Target, a macro domain-containing protein from Clupeocephala, numbered in order along the chain: MGEVGEEERSRLRDCYHHSLQKATDTKLRTVAFPCISTGIYGYPPEQAVHVALETVRKYLDEHHEKLDRVIFCVFLPTDKELYLKNLPLYFPSGESTHTHLNSSCFLVGE
Starting binder, a nanobody, numbered the same way: QVQLQESGGGLVQAGGSLRLSCAASGTIDEILMAGWYRQAPGKEREFVATILLEDITFYADSVKGRFTISRDNAKNTVYLQMNSLKPEDTAVYYCAVMALSGGLADYWGQGTQVTVSS

The predicted pose of the binder on its target:
């Protein structure tokens, strides 16, 4: 079944969370991420996108006073398609945070 | 408006080292992040390393501990120090940069060949 377990999911979640925490500890208001899942842990790409988006959404919800926005800079076309597909699940348009900077970058946050 | 030039590739024996450079030229207000990707013949381009503002770095598992990404802001240059090279590292290495230059845009270099002989 090629699936990753909760231990591997937790490690990927920790990569995003630790990076966000380091940014806020150094007083940054904006953080840009590549697609970390690519080439890391052999993680299935779409599952990795869900982890990335969920982790960032929860962090922004919990720490909105410390961080204004997160930018996903997704250079590979296949990763970009996955982000475009899944971004609305975590950052829907309307009353919540919103984002599109250009063809490779998606801004989320408040 | 922004051009990237990779250099430092070449032929090296397994166990050796190379340092790749990616110099950004043109009008650049700020580099938000930079990364290295590689593509071996017949394979898809894959992630190698990235550096964000404030020197937050990420590496592919296959290179972690052997490669180090860094940057020199005064020169608008990004580096990849590649140690303990293996034949599996043979690829064209591409620099990618997300920068502000009159607007936010991504840029790719044309690539530099790294060949690691056994």
Every structure and every effect on binding described here is computed, not measured, and any of it may turn out to be mistaken.

What happens when Leu32 to Phe puts an aromatic ring in CDR1, at a position where the starting leucine has no lasting contact with the target?

The mutation is predicted to be neutral, so the starting design remains the current lead and Leu32 stays. Phe32 does find something to touch, resting against the target's Ala32 and Cys73. Elsewhere, the binder's Phe47 loses its contact with the target's Ile40, and Asp61 loses its hydrogen bonds to Gly39 and to the backbone of Tyr41. The new hydrophobic contact may simply be offset by these losses.

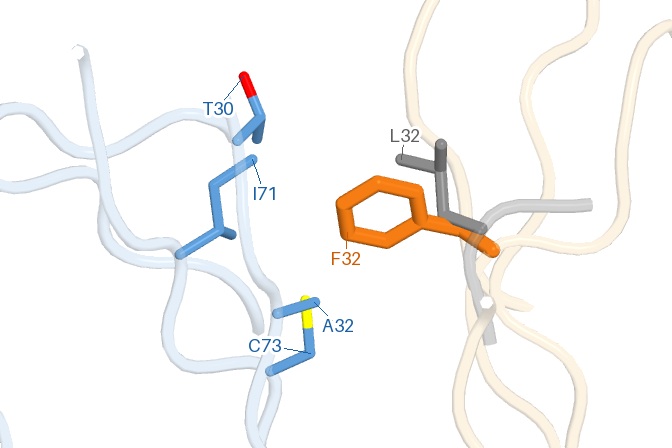
Close-up of Leu32 to Phe, with the old side chain in gray, the new one in orange and the target's Thr30, Ala32, Ile71 and Cys73 in blue. Dashes in these pictures mark polar contacts in a single prediction; a bond that most other predictions lack is treated as absent in the text.

Can three mutations be made together: Leu52 to Phe and Ile56 to Arg in CDR2, and Leu104 to Met in CDR3? In the current lead, Leu52 lies against the target's Ala32, Ile56 against Lys22, and the backbone of Leu104 hydrogen-bonds to Asn102.

Predicted affinity falls, and none of the three is kept. The model gives no clear placement for the new side chains, so there are no new contacts to compare. One plausible contributor is Arg56, which brings a positive charge to where Ile56 met the positively charged Lys22, but the mutant cannot show which change does the harm.

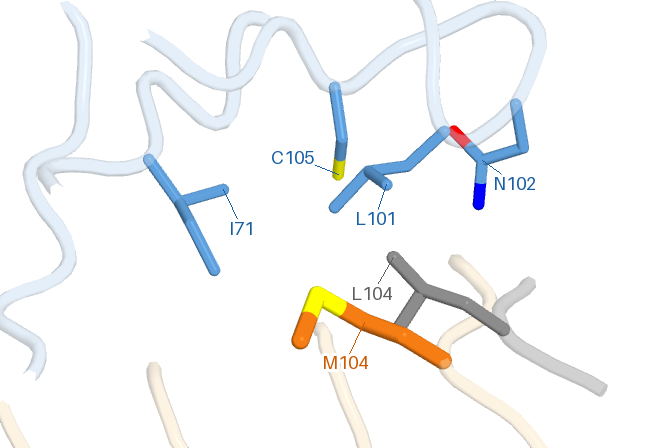
Close-up of Leu104 to Met, with the target's Ile71, Leu101, Asn102 and Cys105.

Does a longer side chain help at position 50 of CDR2, where Thr50 touches the target's Pro34? The mutation is Thr50 to Met.

It is predicted to be neutral, and the current lead keeps its threonine. Met50 holds on to Pro34 and reaches Phe75 as well. The extra hydrophobic contact probably adds little to what threonine already provides.

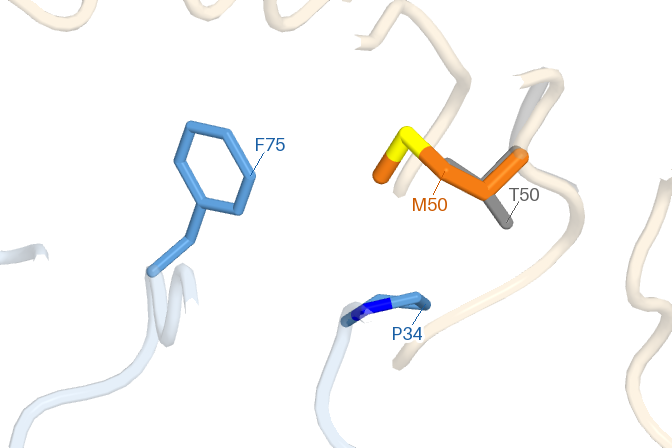
Close-up of Thr50 to Met, with the target's Pro34 and Phe75.

How does the interface take Ala105 to Leu in CDR3, where the small alanine only grazes the target's Asn102?

The mutation is predicted to be deleterious, so Ala105 stays. No dependable picture of the mutant's contacts emerges. A likely reason is that leucine is both bulkier than alanine and a poor partner for the polar side chain of Asn102.

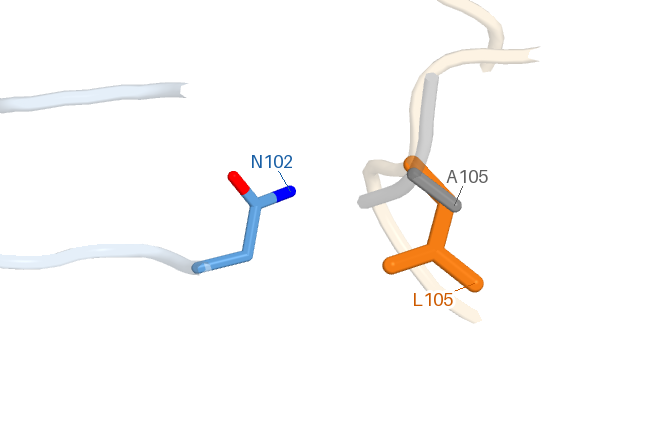
Close-up of Ala105 to Leu, the mutant laid onto the earlier design's pose, with the target's Asn102.

What if the acid next door becomes an aromatic residue, Asp106 to Phe? In the current lead, this CDR3 aspartate sits against the target's Phe75 and hydrogen-bonds to Ser104.

Predicted affinity falls, and the aspartate is retained. The mutant's contacts cannot be read with any confidence. Still, a phenylalanine side chain cannot form hydrogen bonds, so losing the one to Ser104 may well be part of the cost.

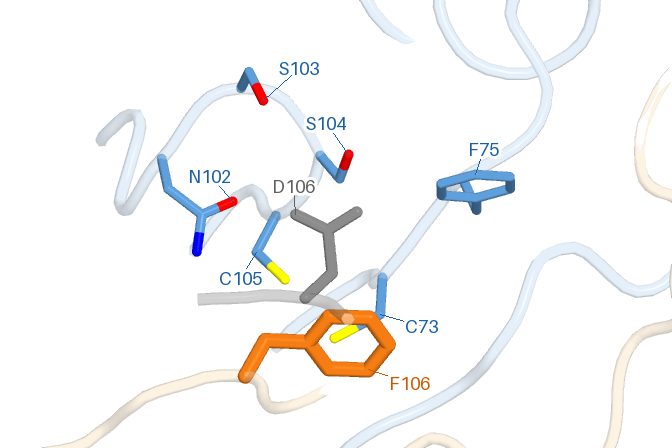
Close-up of Asp106 to Phe, with the target's Cys73, Phe75, Asn102, Ser103, Ser104 and Cys105.

Back at position 50, is a smaller residue as good as threonine? Thr50 to Ser keeps the hydroxyl group but removes a methyl group from the side chain that touches the target's Pro34.

This one is predicted to be deleterious, and Thr50 remains in the current lead. The model does not settle on a placement for Ser50. Since methionine is tolerated here and serine is not, the hydrophobic part of the side chain, which can rest on Pro34, probably matters more than the hydroxyl.

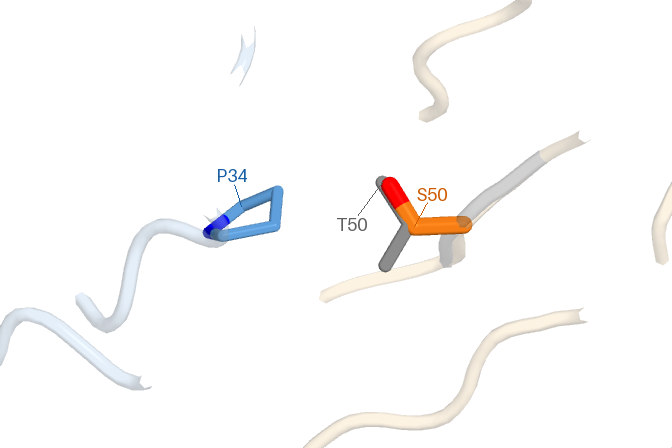
Close-up of Thr50 to Ser, the mutant laid onto the earlier design's pose, with the target's Pro34.

Can an aromatic ring stand in for Met98, the CDR3 residue that lies against the target's Cys73 and Cys105? The mutation is Met98 to Phe.

The answer is a fall in predicted affinity, and Met98 is kept. Here too the contacts of the new residue are left unresolved. Phenylalanine is also hydrophobic, so the difficulty is more likely its bulky, rigid ring, which may fit less well than methionine's flexible chain.

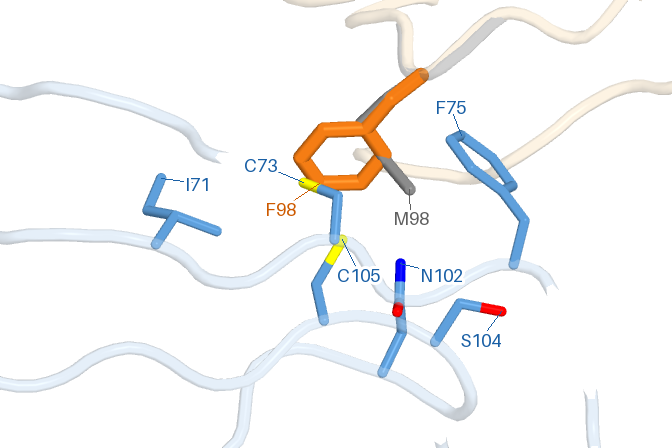
Close-up of Met98 to Phe, the mutant laid onto the earlier design's pose, with the target's Ile71, Cys73, Phe75, Asn102, Ser104 and Cys105.

What follows from changing Tyr59 to Trp in CDR2 together with Met98 to Gln and Ala105 to Met in CDR3? Tyr59 makes only slight contact with the target's Ile40, Met98 touches Cys73 and Cys105, and Ala105 brushes Asn102.

Together they are predicted to be deleterious, and all three are dropped. The model offers no reliable contacts for the replacements. Gln98 puts a polar group where a hydrophobic one met the two cysteines, which may contribute, though the effect cannot be divided among the three mutations.

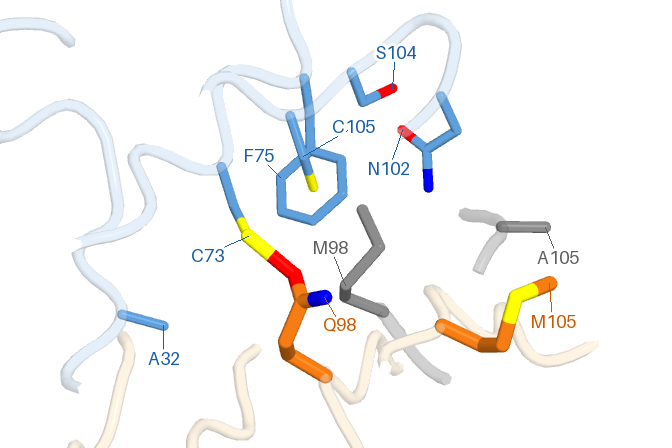
Close-up of Met98 to Gln and Ala105 to Met, with the target's Ala32, Cys73, Phe75, Asn102, Ser104 and Cys105.

What does Ala105 to Thr do at the same CDR3 position, where alanine has only light contact with the target's Asn102?

Predicted affinity rises, and Thr105 is carried forward in a new current lead. The listed contact hardly changes: Thr105 also just grazes Asn102, so the contacts alone do not explain the gain. Threonine is smaller than leucine and more polar, which may suit a place beside asparagine.

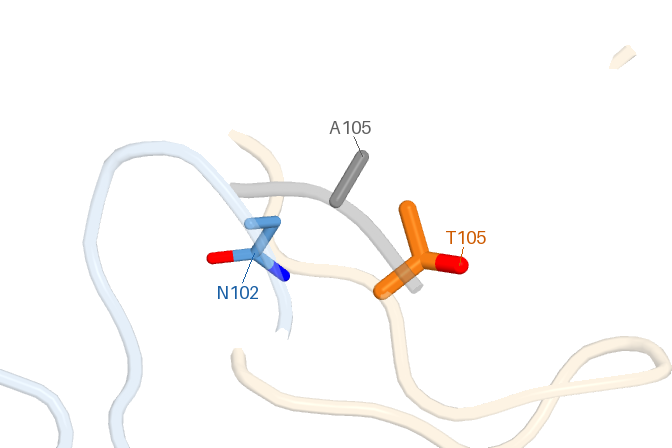
Close-up of Ala105 to Thr, with the target's Asn102.

Can the binder absorb Met33 to Leu in CDR1, Glu54 to Gly in CDR2 and Asp106 to Glu in CDR3 all at once? Met33 rests on the target's Ala32, Phe33, Pro34, Cys73 and Phe75. Glu54 lies at the edge of Lys22, while Asp106 touches Phe75 and hydrogen-bonds to Asn102 and Ser104.

The set is predicted to be beneficial, and all three mutations join the current lead. Leu33 meets the same five target residues as methionine did, and Gly54 still comes near Lys22. Glu106 keeps Phe75 and the hydrogen bond to Ser104, gives up the one to Asn102, and gains a salt bridge with Lys80. That pairing of opposite charges is a reasonable candidate for the improvement, but no mutant tests it alone.

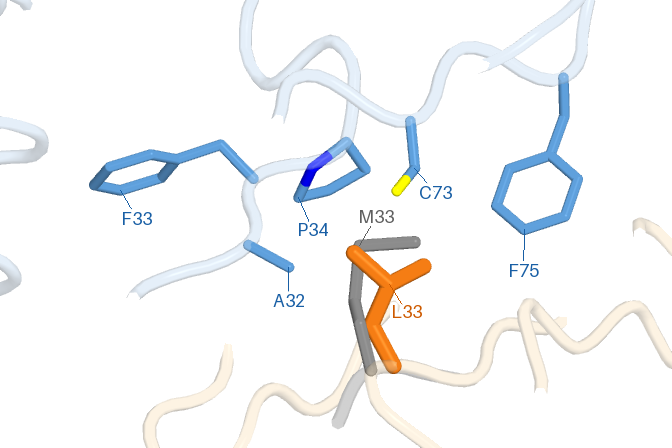
Close-up of Met33 to Leu, with the target's Ala32, Phe33, Pro34, Cys73 and Phe75.

Is there anything to be had from shrinking a CDR2 side chain that already has contacts? The mutation is Leu52 to Ala, at a residue that now lies against the target's Phe33 and Pro34.

Predicted affinity rises, and Ala52 becomes part of the current lead. The alanine itself touches only Ala32, but its neighbors shift. Leu32 gains Ile71, and Phe47 trades Thr38 and Ile40 for Pro34 and Ile36, while Phe58 loses Cys15. The smaller side chain may give the residues around it room to settle better.

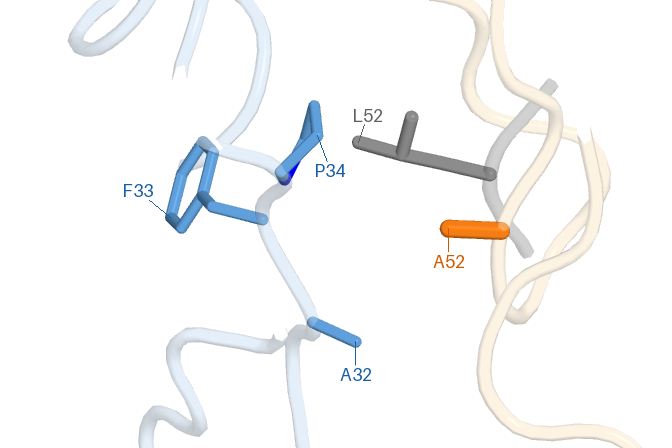
Close-up of Leu52 to Ala, with the target's Ala32, Phe33 and Pro34.

How does the neighboring CDR2 residue respond to Leu53 to Pro, given that Leu53 rests against the target's Thr30?

The mutation is predicted to be deleterious, and Leu53 stays. Pro53 has only a faint contact with Leu28. The backbone of Asp55 gains a hydrogen bond to Lys22 and Phe58 gains Cys15, but Leu33 loses Ala32, Phe33 and Phe75. Proline restricts the backbone, which may disturb the loop beyond the mutated position.

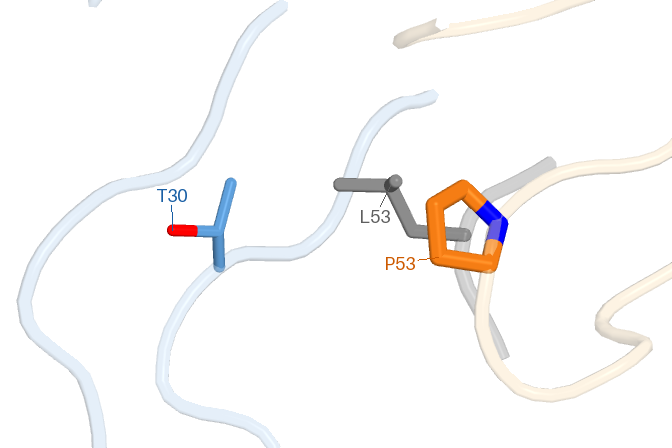
Close-up of Leu53 to Pro, with the target's Thr30.

What becomes of Leu33 to Arg, a positive charge placed in CDR1 where leucine meets the target's Ala32, Phe33, Pro34, Cys73 and Phe75?

Predicted affinity falls steeply, and the current lead keeps Leu33. The model cannot place the arginine convincingly. The likely reason is plain: a charged side chain is poorly suited to such hydrophobic surroundings.

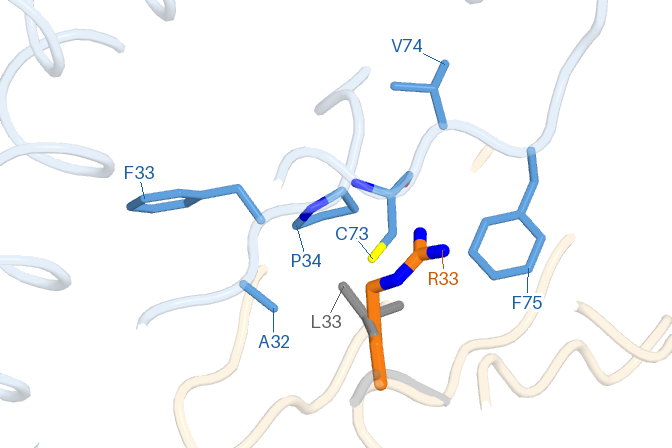
Close-up of Leu33 to Arg, the mutant laid onto the earlier design's pose, with the target's Ala32, Phe33, Pro34, Cys73, Val74 and Phe75.

Do Leu32 to Met in CDR1 and Ala52 to Ser and Ile56 to Met in CDR2 work as a group? Leu32 touches the target's Ile71 and Cys73, Ala52 touches Ala32, and Ile56 touches Ser19 and Ala23.

As a group they are predicted to be deleterious, and none is adopted. Ser52 keeps Ala32 and adds a hydrogen bond to its backbone. Against that, Met32 has only loose contacts with Thr30, Ala32 and Ile71, Met56 retains Ser19 but not Ala23, and Phe47 loses Ile36. The weaker hydrophobic contact may outweigh the added hydrogen bond, though the three effects cannot be separated.

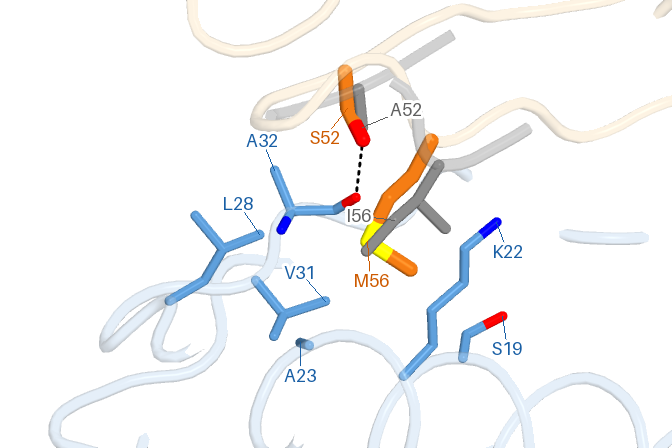
Close-up of Ile56 to Met and Ala52 to Ser, with the target's Ser19, Lys22, Ala23, Leu28, Val31 and Ala32.

Is the aromatic ring of Phe58 needed? Phe58 to Leu tests this in CDR2, where the phenylalanine lies against the target's Ser19, Phe33, Pro34 and Ile36.

Predicted affinity falls, so Phe58 remains. Leu58 keeps Phe33, Pro34 and Ile36 but misses Ser19. Ile56 gains Leu28, while Ala52 loses Ala32 and Leu53 loses Thr30. Leucine is smaller than phenylalanine and probably covers less of this surface.

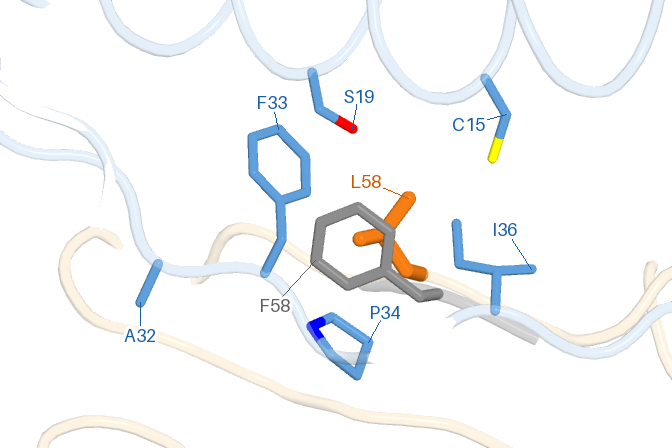
Close-up of Phe58 to Leu, with the target's Cys15, Ser19, Ala32, Phe33, Pro34 and Ile36.

What is the combined effect of Ala52 to Val in CDR2 with Val97 to Gln and Leu104 to Gln in CDR3? Ala52 touches the target's Ala32, and Val97 skims Phe75. Leu104 rests on Leu101 and Cys105, and its backbone hydrogen-bonds to Asn102.

Predicted affinity drops sharply, and all three are rejected. Val52 still meets Ala32 and Gln97 still skims Phe75, but Gln104 has no lasting contact at all. Phe58 gains Cys15, while Leu33 loses Ala32 and Phe33. Placing polar glutamine where leucine had hydrophobic partners is a likely part of the problem, but the mutant does not isolate it.

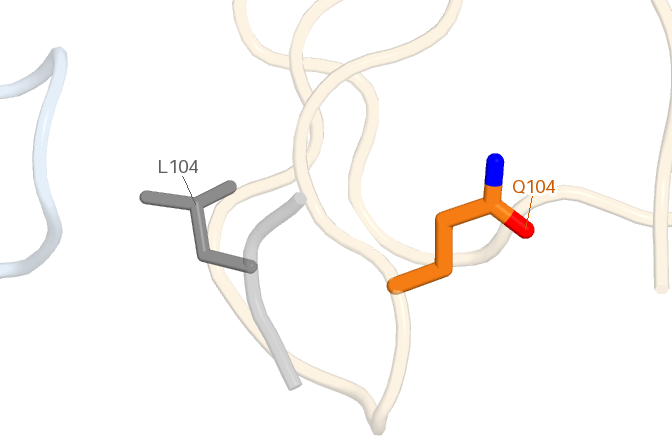
Close-up of Leu104 to Gln, the old binder laid onto the new pose, with no target residue close enough to be drawn.

Does position 58 accept a different aromatic residue? Phe58 to Tyr adds a hydroxyl to the ring that touches the target's Ser19, Phe33, Pro34 and Ile36.

The mutation is predicted to be neutral, and the current lead keeps phenylalanine. Tyr58 holds all four contacts and adds Cys15, while Leu33 loses Phe75 and Ala52 loses Ala32. Keeping the aromatic ring may be what preserves the predicted binding.

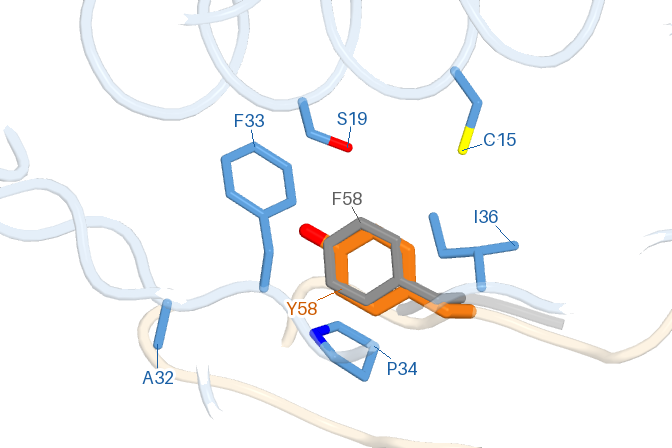
Close-up of Phe58 to Tyr, with the target's Cys15, Ser19, Ala32, Phe33, Pro34 and Ile36.

How does the design fare with Ala52 to Leu and Gly54 to Lys in CDR2 and Thr105 to Leu in CDR3? Ala52 rests on the target's Ala32, Gly54 comes close to Leu28, and Thr105 lightly meets Asn102.

The trio is predicted to be deleterious, and the current lead stands. Leu52 touches Phe33, Lys54 finds no lasting partner, and Leu105 still only grazes Asn102. Asp55 gains a salt bridge with Lys22. Phe47 returns to Thr38 and Ile40, giving up Pro34 and Ile36, and Leu32 loses Ile71. The larger residue at 52 may be crowding its neighbors again, though the other two mutations could also contribute.

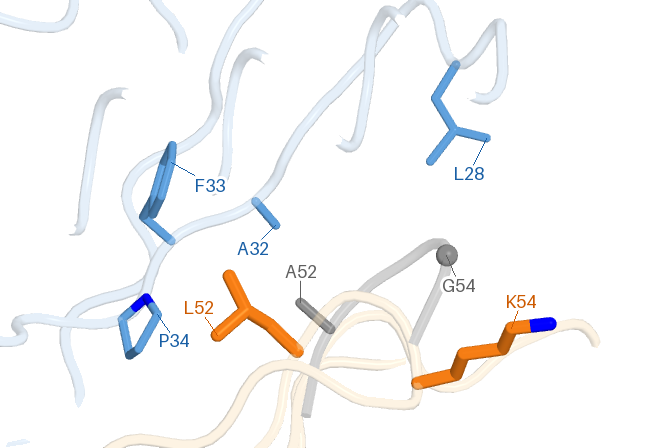
Close-up of Ala52 to Leu and Gly54 to Lys, with the target's Leu28, Ala32, Phe33 and Pro34.

Which design comes out best overall? It is the one carrying Met33 to Leu, Leu52 to Ala, Glu54 to Gly, Ala105 to Thr and Asp106 to Glu, and its predicted affinity is far above that of the start, on a modelled interface that earns moderate confidence.
Best design: QVQLQESGGGLVQAGGSLRLSCAASGTIDEILLAGWYRQAPGKEREFVATIALGDITFYADSVKGRFTISRDNAKNTVYLQMNSLKPEDTAVYYCAVMALSGGLTEYWGQGTQVTVSS

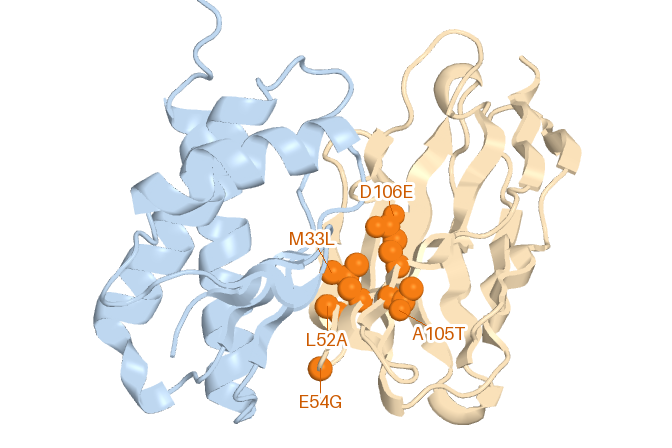
The whole final complex, with the target in pale blue, the binder in pale orange, and the side chains that differ from the start as orange spheres.

What, then, does this target want from a binder? The predictions favor a hydrophobic center. Position 33 should carry leucine, or methionine as in the start, and never a charge such as arginine. Position 98 favors methionine over phenylalanine, and leucine is the safe choice at 104, where the alternatives failed only in company.

In CDR2, the predictions favor a small alanine at 52, an aromatic residue at 58, leucine rather than proline at 53, and threonine or methionine rather than serine at 50. Isoleucine at 56 is best left alone, although its replacements were never tested singly. Glycine at 54 arrived with other mutations, so its own value is unknown.

At the polar edge, threonine at 105 is favored over alanine, and leucine there is best avoided. Position 106 wants an acid: aspartate can hydrogen-bond to the target's Ser104, and glutamate can also pair with Lys80, though its separate benefit is unproven. Phenylalanine is disfavored there.